# Shaping a nanobody against bacteriohemerythrin

Target, bacteriohemerythrin from Candidatus Magnetobacterium casensis: MVDIKWTDDLSVGVTSIDDQHKELIATINNLLKAIESKDAKDGVQKVVDFLRQYVETHFAMEETLMTRIKYPDDKFLEHEAQHTLFWEGFNELVEVFKKDHSSPAMINTIERALVQWFVDHICKTDKAIGVFLKRR

Starting nanobody, numbered sequentially along its chain: QVQLVESGGALVQPGGSLRLSCAASGFTISGRIMRWYRQAPGKEREWVAGMLARNGRKSYEDSVKGRFTISRDDARNTVYLQMNSLKPEDTAVYYCNVVLPRYYWGQGTQVTVSS

Predicted structure:
């Protein structure tokens, strides 16, 4: 089972963002558990819907922060691009899951992609916000 | 099939103007993050201009502000880069970019500003 664990290496140096990342990690781990269980597809869909709402809130907070601190335009656009890549990719994975939810290999591939994207987003894109704030 | 095709690149004298076009197919550009990049010989590709998805806000790299304007025509599914007051340092291959499930790039169009 793929599982995201919070470590201090994931901190981006902004308390409000770090707190939301910890909650996102917990929510993603709940999705992974629901996918691996024998539960009905409806249970997995409920966790997917919850994660979607939470990610929307989190991305909106990041966009609001970047606007408030006057984050450089090229970095802001790239950050928005990363959010778009996540949404388009996540929605694609959900549609694949709806069509073929009985394939353990497919499920494992989806789980690894989701975990890897989240860790990469934190380590590269969100950390850049913290770096910018320290140099202000 | 997602495709971006740039056109309008040319040889132009310093101080001249060009309008680049990026024709999109396989998706609708409305509401998408559309960007222009450029790559000069021997250098890394660099961002030039972009449009934010949410509100269509336009942003520019500092060296082109006031000289370049990004725009779009939703009816023609095309993004433009109006380039005025061109300088030799603007010489590059210009690329159009969109963000969908992945990044898509056009093949580029050559702009040459003779010194």
């Amino acid at each position: 089972m793929v599982d995201i664990k919070w470590t201090d290496d994931l901190s981006v140096g902004v308390t409000s963002i770090d707190d939301q990342h910890k909650e996102l990690i917990a929510t993603i781990n709940n999705l992974l558990k629901a996918i691996e269980s024998k539960d009905a597809k409806d249970g997995v869909q409920k966790v997917v819907d919850f994660l979607r709402q939470y990610v929307e809130t989190h991305f909106a907070m990041e966009e609001t922060l970047m606007t408030r601190i006057k984050y450089p335009d090229d970095k802001f656009l790239e950050h928005e691009a990363q959010h778009t890549l996540f949404w388009e990719g996540f929605n694609e994975l959900v549609e694949v899951f709806k069509k073929d939810h009985s394939s353990p290999a497919m499920i494992n591939t989806i789980e690894r992609a989701l975990v890897q994207w989240f860790v990469d987003h934190i380590c590269k894109t969100d950390k850049a916000i913290g770096v910018f704030l320290k140099r202000r | 099939q997602v495709q971006l095709v740039e056109s309008g690149g040319a040889l132009v004298q310093p101080g001249g103007s060009l309008r680049l076009s990026c024709a999109a197919s396989g998706f609708t550009i409305s509401g998408r993050i559309m960007r222009w990049y450029r790559q000069a010989p021997g250098k890394e590709r660099e961002w030039v201009a972009g449009m934010l998805a949410r509100n269509g806000r336009k942003s520019y790299e500092d060296s082109v502000k006031g000289r370049f304007t990004i725009s779009r025509d939703d009816a023609r599914n095309t993004v433009y880069l109006q380039m005025n007051s061109l300088k030799p340092e603007d010489t590059a291959v210009y690329y159009c970019n969109v963000v969908l499930p992945r990044y898509y790039w056009g093949q580029g169009t050559q702009v040459t500003v003779s010194s």

Nothing was measured at the bench, and all structures and effects on binding are a model's predictions.

1. The first candidate carried p.Arg57Leu in CDR2, and the modelled interface deteriorated sharply. Binder Arg57 had no persistent partner on the target, yet with leucine the nanobody could not be placed reliably. Losing a positive charge near an acidic surface may have mattered, but the contacts did not explain the result. The starting design remained the current lead.

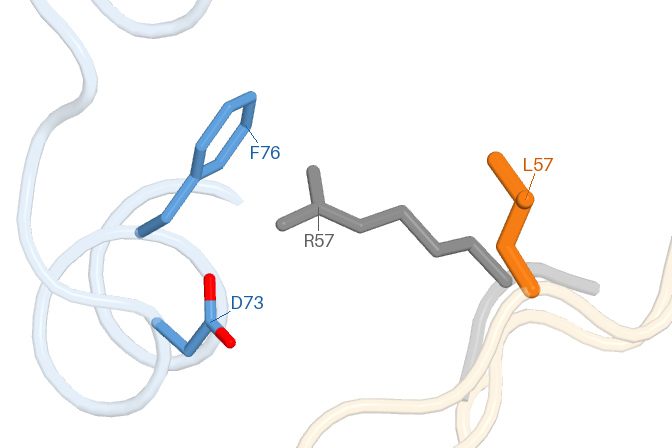
The change p.Arg57Leu near target Asp73 and Phe76, with the old side chain in gray, the new one in orange and target residues in blue. Each close-up shows one of several predicted models, with close polar atoms joined by dashes; some don't hold up in repeat predictions, and the text doesn't count them.

2. With p.Gly50Leu in CDR2, the modelled interaction got weaker. Binder Gly50 had only grazed target Leu77, and the leucine variant found no dependable binding position. Glycine has no side chain, so this spot may have lacked room for one. The change was dropped.

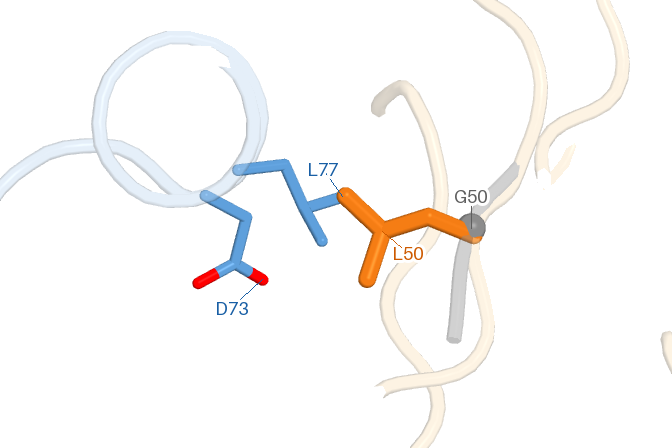
The change p.Gly50Leu beside target Asp73 and Leu77.

3. Two CDR3 changes, p.Leu100Ala and p.Pro101Gly, came together, and the modelled interface improved. The old pair had only brushed the target around Leu85 and Glu88. Binder Ala100 still made little contact, but Gly101 formed a backbone hydrogen bond to target Glu88, and binder Leu52 gained packing against target Phe76. Replacing a rigid proline may have let the loop settle, although neither change was tested alone. This candidate became the current lead.

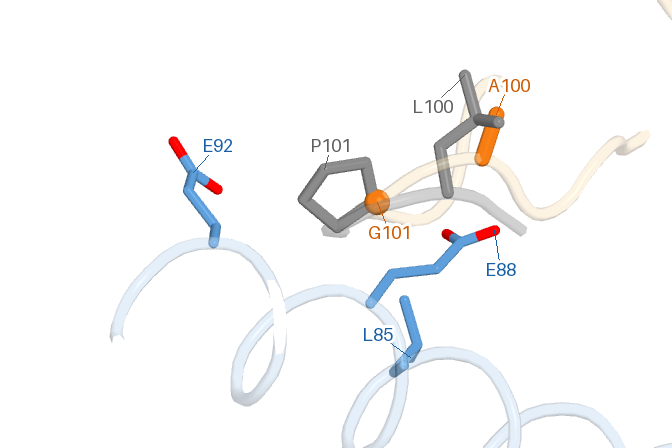
The changes p.Leu100Ala and p.Pro101Gly with target Leu85, Glu88 and Glu92.

4. The candidate with p.Ser59His in CDR2 was expected to be a weaker binder. Serine had rested against target Asp73; histidine kept that contact, added a hydrogen bond to it and reached target Leu77. However, binder Arg35 lost its own packing on Leu77, a cost that may have outweighed the local gains. Serine stayed.

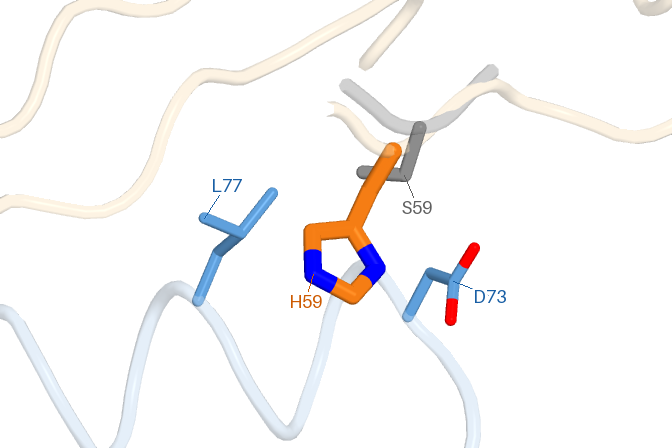
The change p.Ser59His next to target Asp73 and Leu77.

5. At the same position, p.Ser59Lys left the modelled interface about as good as before. Where serine had met only target Asp73, lysine formed a salt bridge with it and also lay against target Phe76 and Leu77. The cost of immobilizing a long, charged side chain may have offset these contacts. The current lead was retained.

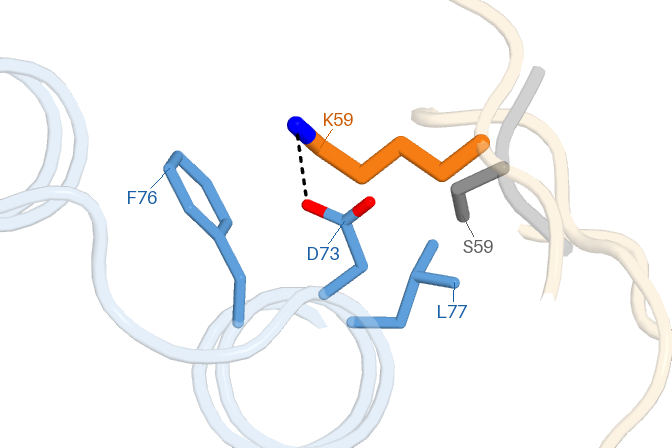
The change p.Ser59Lys with target Asp73, Phe76 and Leu77.

6. Combining p.Gly50Tyr in CDR2 with p.Val99Leu in CDR3 made the modelled interaction much weaker. Binder Val99 had nestled against target Ala81, Thr84 and Leu85, while Gly50 lay at the edge of target Leu77. With both enlarged, no credible complex emerged. Crowding was plausible, as in candidate 2, but could not be assigned to one position. Neither change was kept.

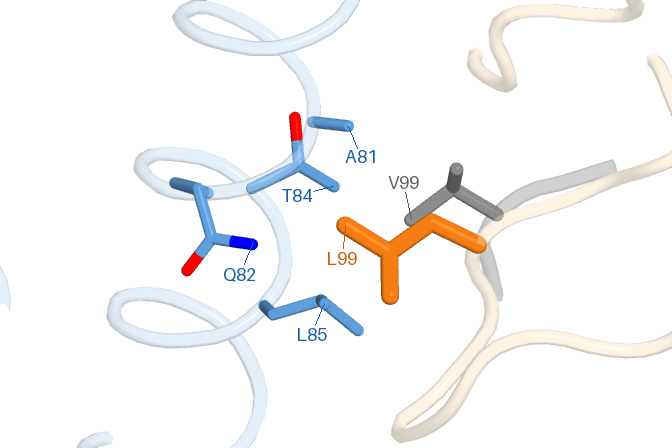
The change p.Val99Leu among target Ala81, Gln82, Thr84 and Leu85.

7. This candidate joined p.Arg35Pro in CDR1 to p.Gly101Phe and p.Tyr103Arg in CDR3, and the modelled interface deteriorated greatly. Binder Arg35 had paired with target Glu78 and leaned on Leu77. Binder Tyr103 had hydrogen-bonded to target Glu78 and Gln82 while covering Ala81 and Leu85. Replacing both, along with the glycine bonded to target Glu88, left the nanobody's placement uncertain, perhaps because several anchors went at once. All three changes were discarded.

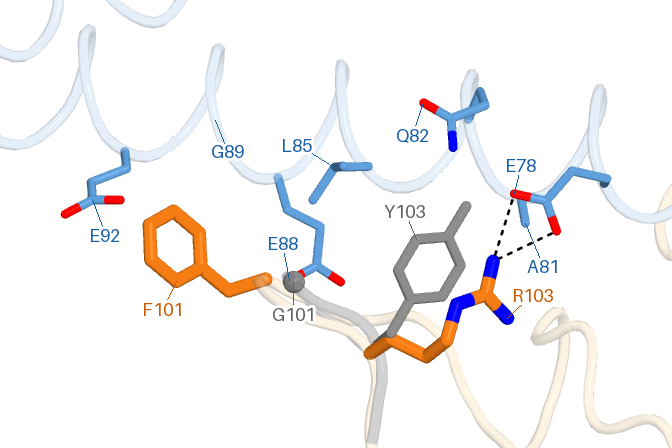
The changes p.Tyr103Arg and p.Gly101Phe with target Glu78, Ala81, Gln82, Leu85 and Glu88.

8. With p.Arg32Lys in CDR1 and p.Ala100Gly and p.Gly101Tyr in CDR3, the nanobody was expected to be a far weaker binder. All three original residues had met target Glu88: Arg32 through a salt bridge, Ala100 faintly and Gly101 through a backbone hydrogen bond. The variant had no trustworthy binding geometry. Lysine keeps the charge but has less reach, and tyrosine restricts the backbone more than glycine, so either could have contributed. The current lead stood.

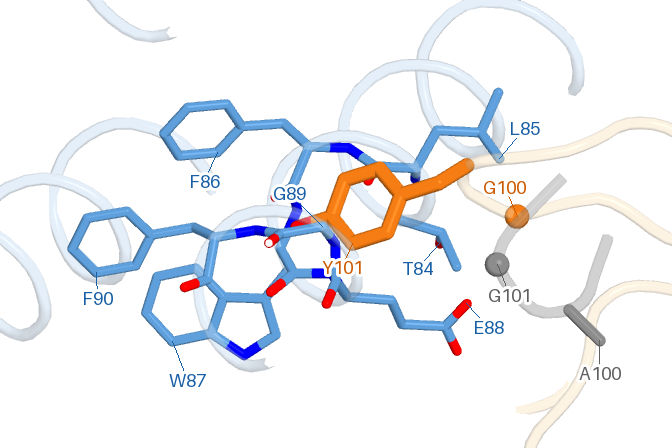
The changes p.Gly101Tyr and p.Ala100Gly along target Thr84 to Phe90.

9. Pairing p.Arg54Ala in CDR2 with p.Ala100Val in CDR3 weakened the modelled interaction. Binder Arg54 had been in marginal contact with target Glu63. Afterwards, binder Ala53 and Ala54 both made backbone hydrogen bonds to target Glu80, while Val100, like alanine, only skimmed target Glu88. These contacts did not account for the decline, though the lost positive charge may have played a part. The pair was set aside.

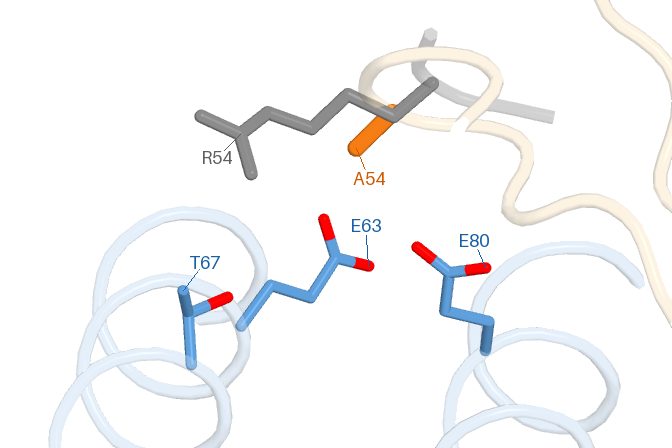
The change p.Arg54Ala near target Glu63, Thr67 and Glu80.

10. The CDR2 changes p.Gly50Ile and p.Leu52Val came with p.Tyr103Arg in CDR3, and the modelled interface deteriorated severely. Binder Leu52 had covered target Phe76, Leu77 and Glu80, and binder Tyr103 had supplied both packing and hydrogen bonds. The variant could not be positioned with confidence. Bulk at 50, a shorter side chain at 52 and the missing ring at 103 were all possible causes. None was carried forward.

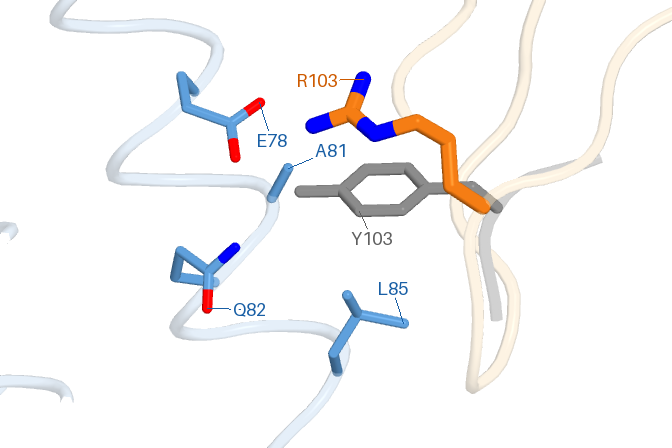
The change p.Tyr103Arg facing target Glu78, Ala81, Gln82 and Leu85.

11. Next came p.Arg35Ile in CDR1 with p.Arg57Ser in CDR2, and the modelled interaction got far weaker. Isoleucine could not reproduce the salt bridge from binder Arg35 to target Glu78, and serine removed a charge lying loosely by target Asp73. No reliable arrangement was found. As in candidates 1 and 9, the result suggested that this acidic surface favored keeping the binder's arginines. Both stayed in the current lead.

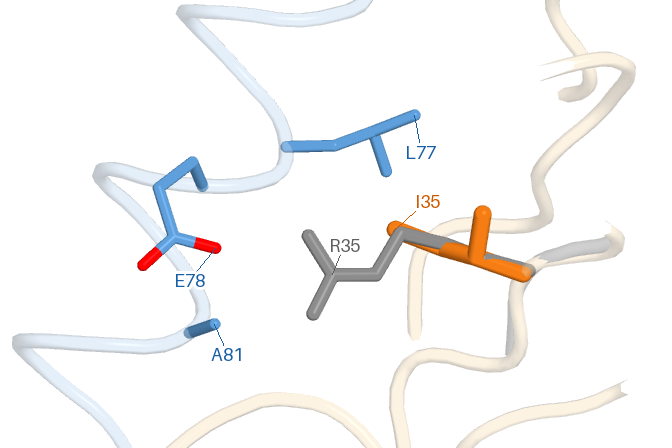
The change p.Arg35Ile beside target Leu77, Glu78 and Ala81.

12. The single change p.Leu52Tyr in CDR2 made the modelled interaction stronger. Tyrosine preserved leucine's packing against target Phe76, Leu77 and Glu80 and added a hydrogen bond to target Asp73. A broad ring with a polar tip appeared to suit this hydrophobic patch bordered by acids, even though binder Tyr103 lost its hydrogen bond to target Gln82. This candidate became the current lead.

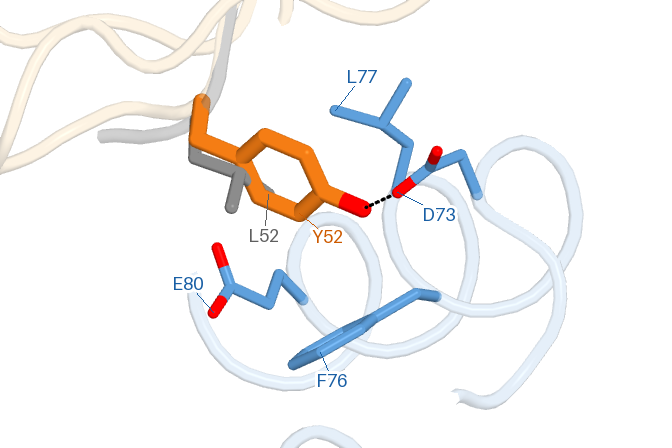
The change p.Leu52Tyr with target Asp73, Phe76, Leu77 and Glu80.

13. With p.Tyr52Asn, predicted binding was essentially unchanged. Asparagine gave up the ring's packing and the bond to target Asp73, and hydrogen-bonded to target Glu80 instead. Meanwhile, binder Arg57 gained packing against target Phe76 and a salt bridge to Glu80, so a neighbor may have compensated for the smaller side chain. Tyrosine was retained.

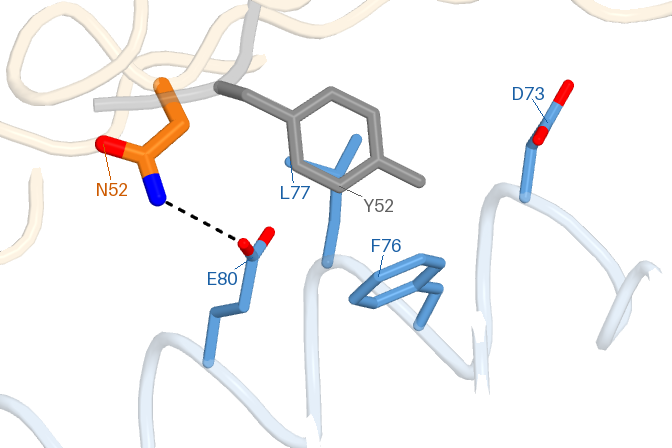
The change p.Tyr52Asn near target Asp73, Phe76, Leu77 and Glu80.

14. The candidate carrying p.Tyr52Met in CDR2 and p.Ala100Asn in CDR3 was expected to be a much weaker binder. Methionine still lay against target Phe76, Leu77 and Glu80 but lacked the hydrogen bond to Asp73. Binder Asn100, like alanine, hardly met target Glu88. So small a difference in contacts did not explain so large a decline, and both changes were dropped.

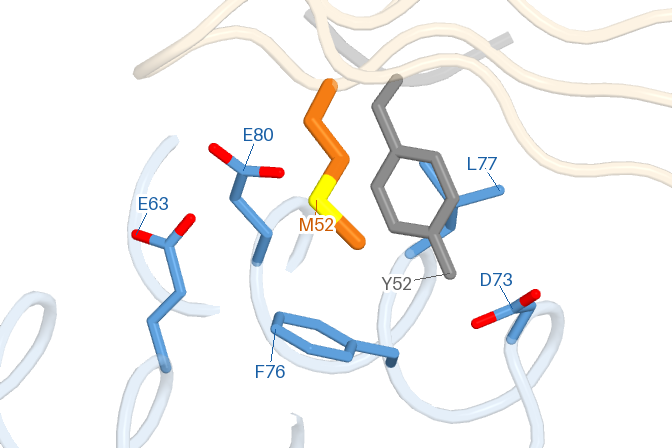
The change p.Tyr52Met among target Glu63, Asp73, Phe76, Leu77 and Glu80.

15. When p.Arg35Ile in CDR1 was combined with p.Gly50Lys in CDR2, the modelled interface deteriorated drastically. Binder Arg35 had engaged target Leu77 and Glu78, and the variant yielded no convincing complex. Net charge was preserved, which suggested that the location of the charge, the space at position 50, or both mattered. The current lead was unchanged.

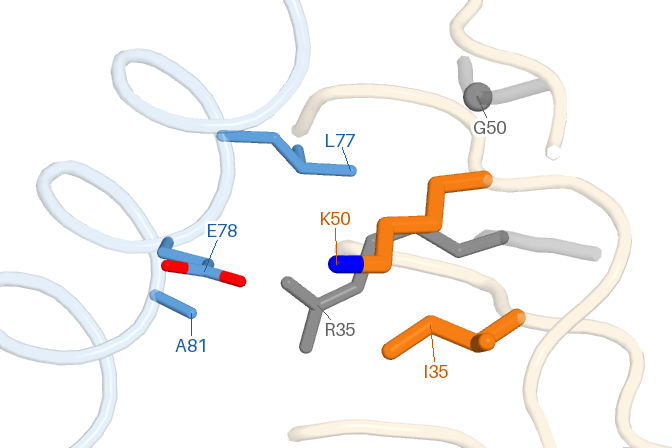
The changes p.Arg35Ile and p.Gly50Lys with target Leu77, Glu78 and Ala81.

16. Together, p.Ile29Val in CDR1 and p.Tyr52Phe in CDR2 left the modelled interaction about level. Binder position 29 had no lasting target contact with either residue. Phenylalanine kept the ring's packing and rested against target Asp73 without bonding to it. Binder Ser59 gained a hydrogen bond to that aspartate as binder Trp47 lost its packing there, and binder Tyr103 regained its bond to target Gln82. The hydroxyl at 52 thus seemed dispensable, but this candidate was not adopted.

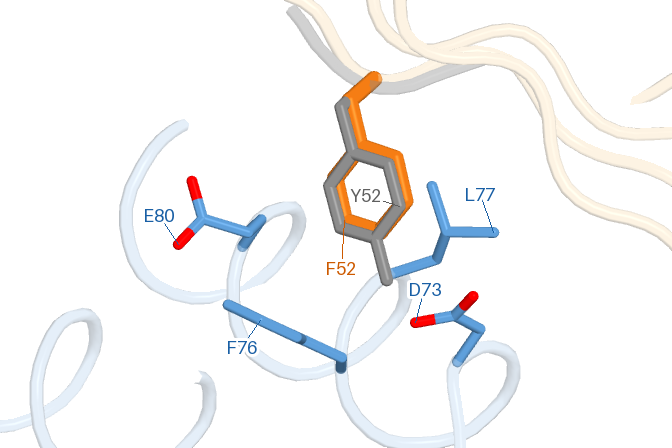
The change p.Tyr52Phe beside target Asp73, Phe76, Leu77 and Glu80.

17. The CDR1 changes p.Ile33Leu and p.Met34Ser were combined with p.Tyr52Phe, and the modelled interface improved. Binder Leu33 kept isoleucine's contacts with target Glu80 and Ala81 and also reached Leu77, while position 34 still had no steady partner. Binder Phe52 again packed against target Asp73, with binder Ser59 supplying the hydrogen bond. Binder Ala53 and Arg54 gained backbone hydrogen bonds to target Glu80, whereas binder Trp47 and Val99 lost packing on target Asp73 and Thr84, respectively. Comparison with candidate 16 hinted at a role for the CDR1 changes, but isolated neither. All three were kept.

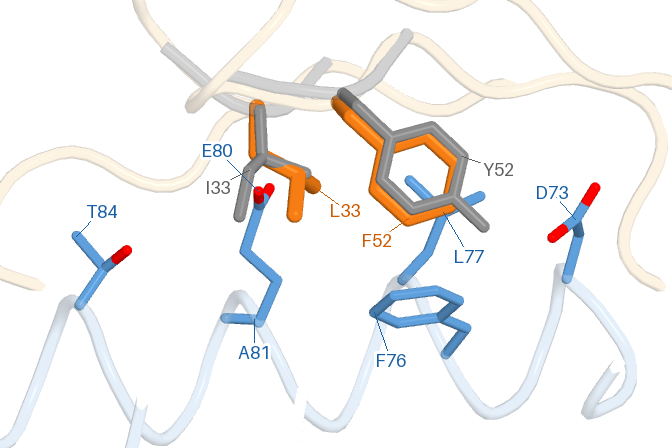
The changes p.Tyr52Phe and p.Ile33Leu with target Asp73, Phe76, Leu77, Glu80, Ala81 and Thr84.

Candidate 17 was the best design overall: QVQLVESGGALVQPGGSLRLSCAASGFTISGRLSRWYRQAPGKEREWVAGMFARNGRKSYEDSVKGRFTISRDDARNTVYLQMNSLKPEDTAVYYCNVVAGRYYWGQGTQVTVSS

It differed from the start by p.Ile33Leu, p.Met34Ser, p.Leu52Phe, p.Leu100Ala and p.Pro101Gly. It was expected to be a far stronger binder than the starting nanobody, although its interface was predicted with only moderate confidence.

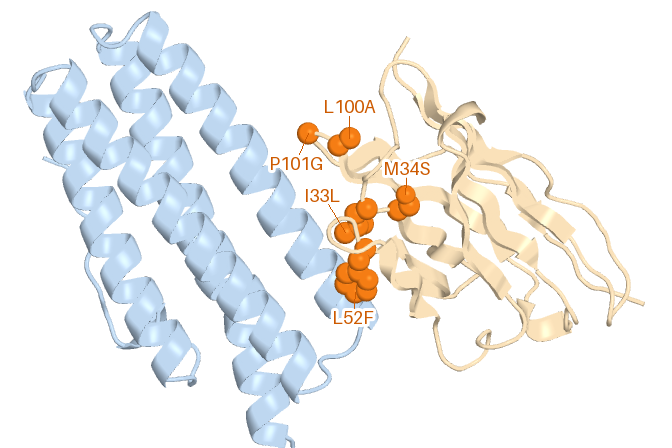
The whole final complex, with the target in pale blue, the binder in pale orange and side chains that differ from the start as orange spheres.

The predictions favored a binder that covered the target's helical strip of Phe76, Leu77, Ala81 and Leu85 while pairing with the surrounding acids. Binder Leu33, framework Trp47, Phe52, Val99 and Tyr103 provided the nonpolar cover. An aromatic ring suited position 52, although asparagine did about as well as tyrosine. Binder arginines 32, 35, 54 and 57 formed salt bridges with target Glu88, Glu78, Glu63 and Asp73, respectively, and small residues at binder positions 100 and 101 went with a backbone hydrogen bond to target Glu88.

The predictions argued against replacing those arginines, enlarging binder Gly50 or Gly101, or exchanging Tyr103 for arginine, though most of that evidence came from combined changes. Serine was sufficient at binder position 59, where larger side chains added contacts without improving predicted binding.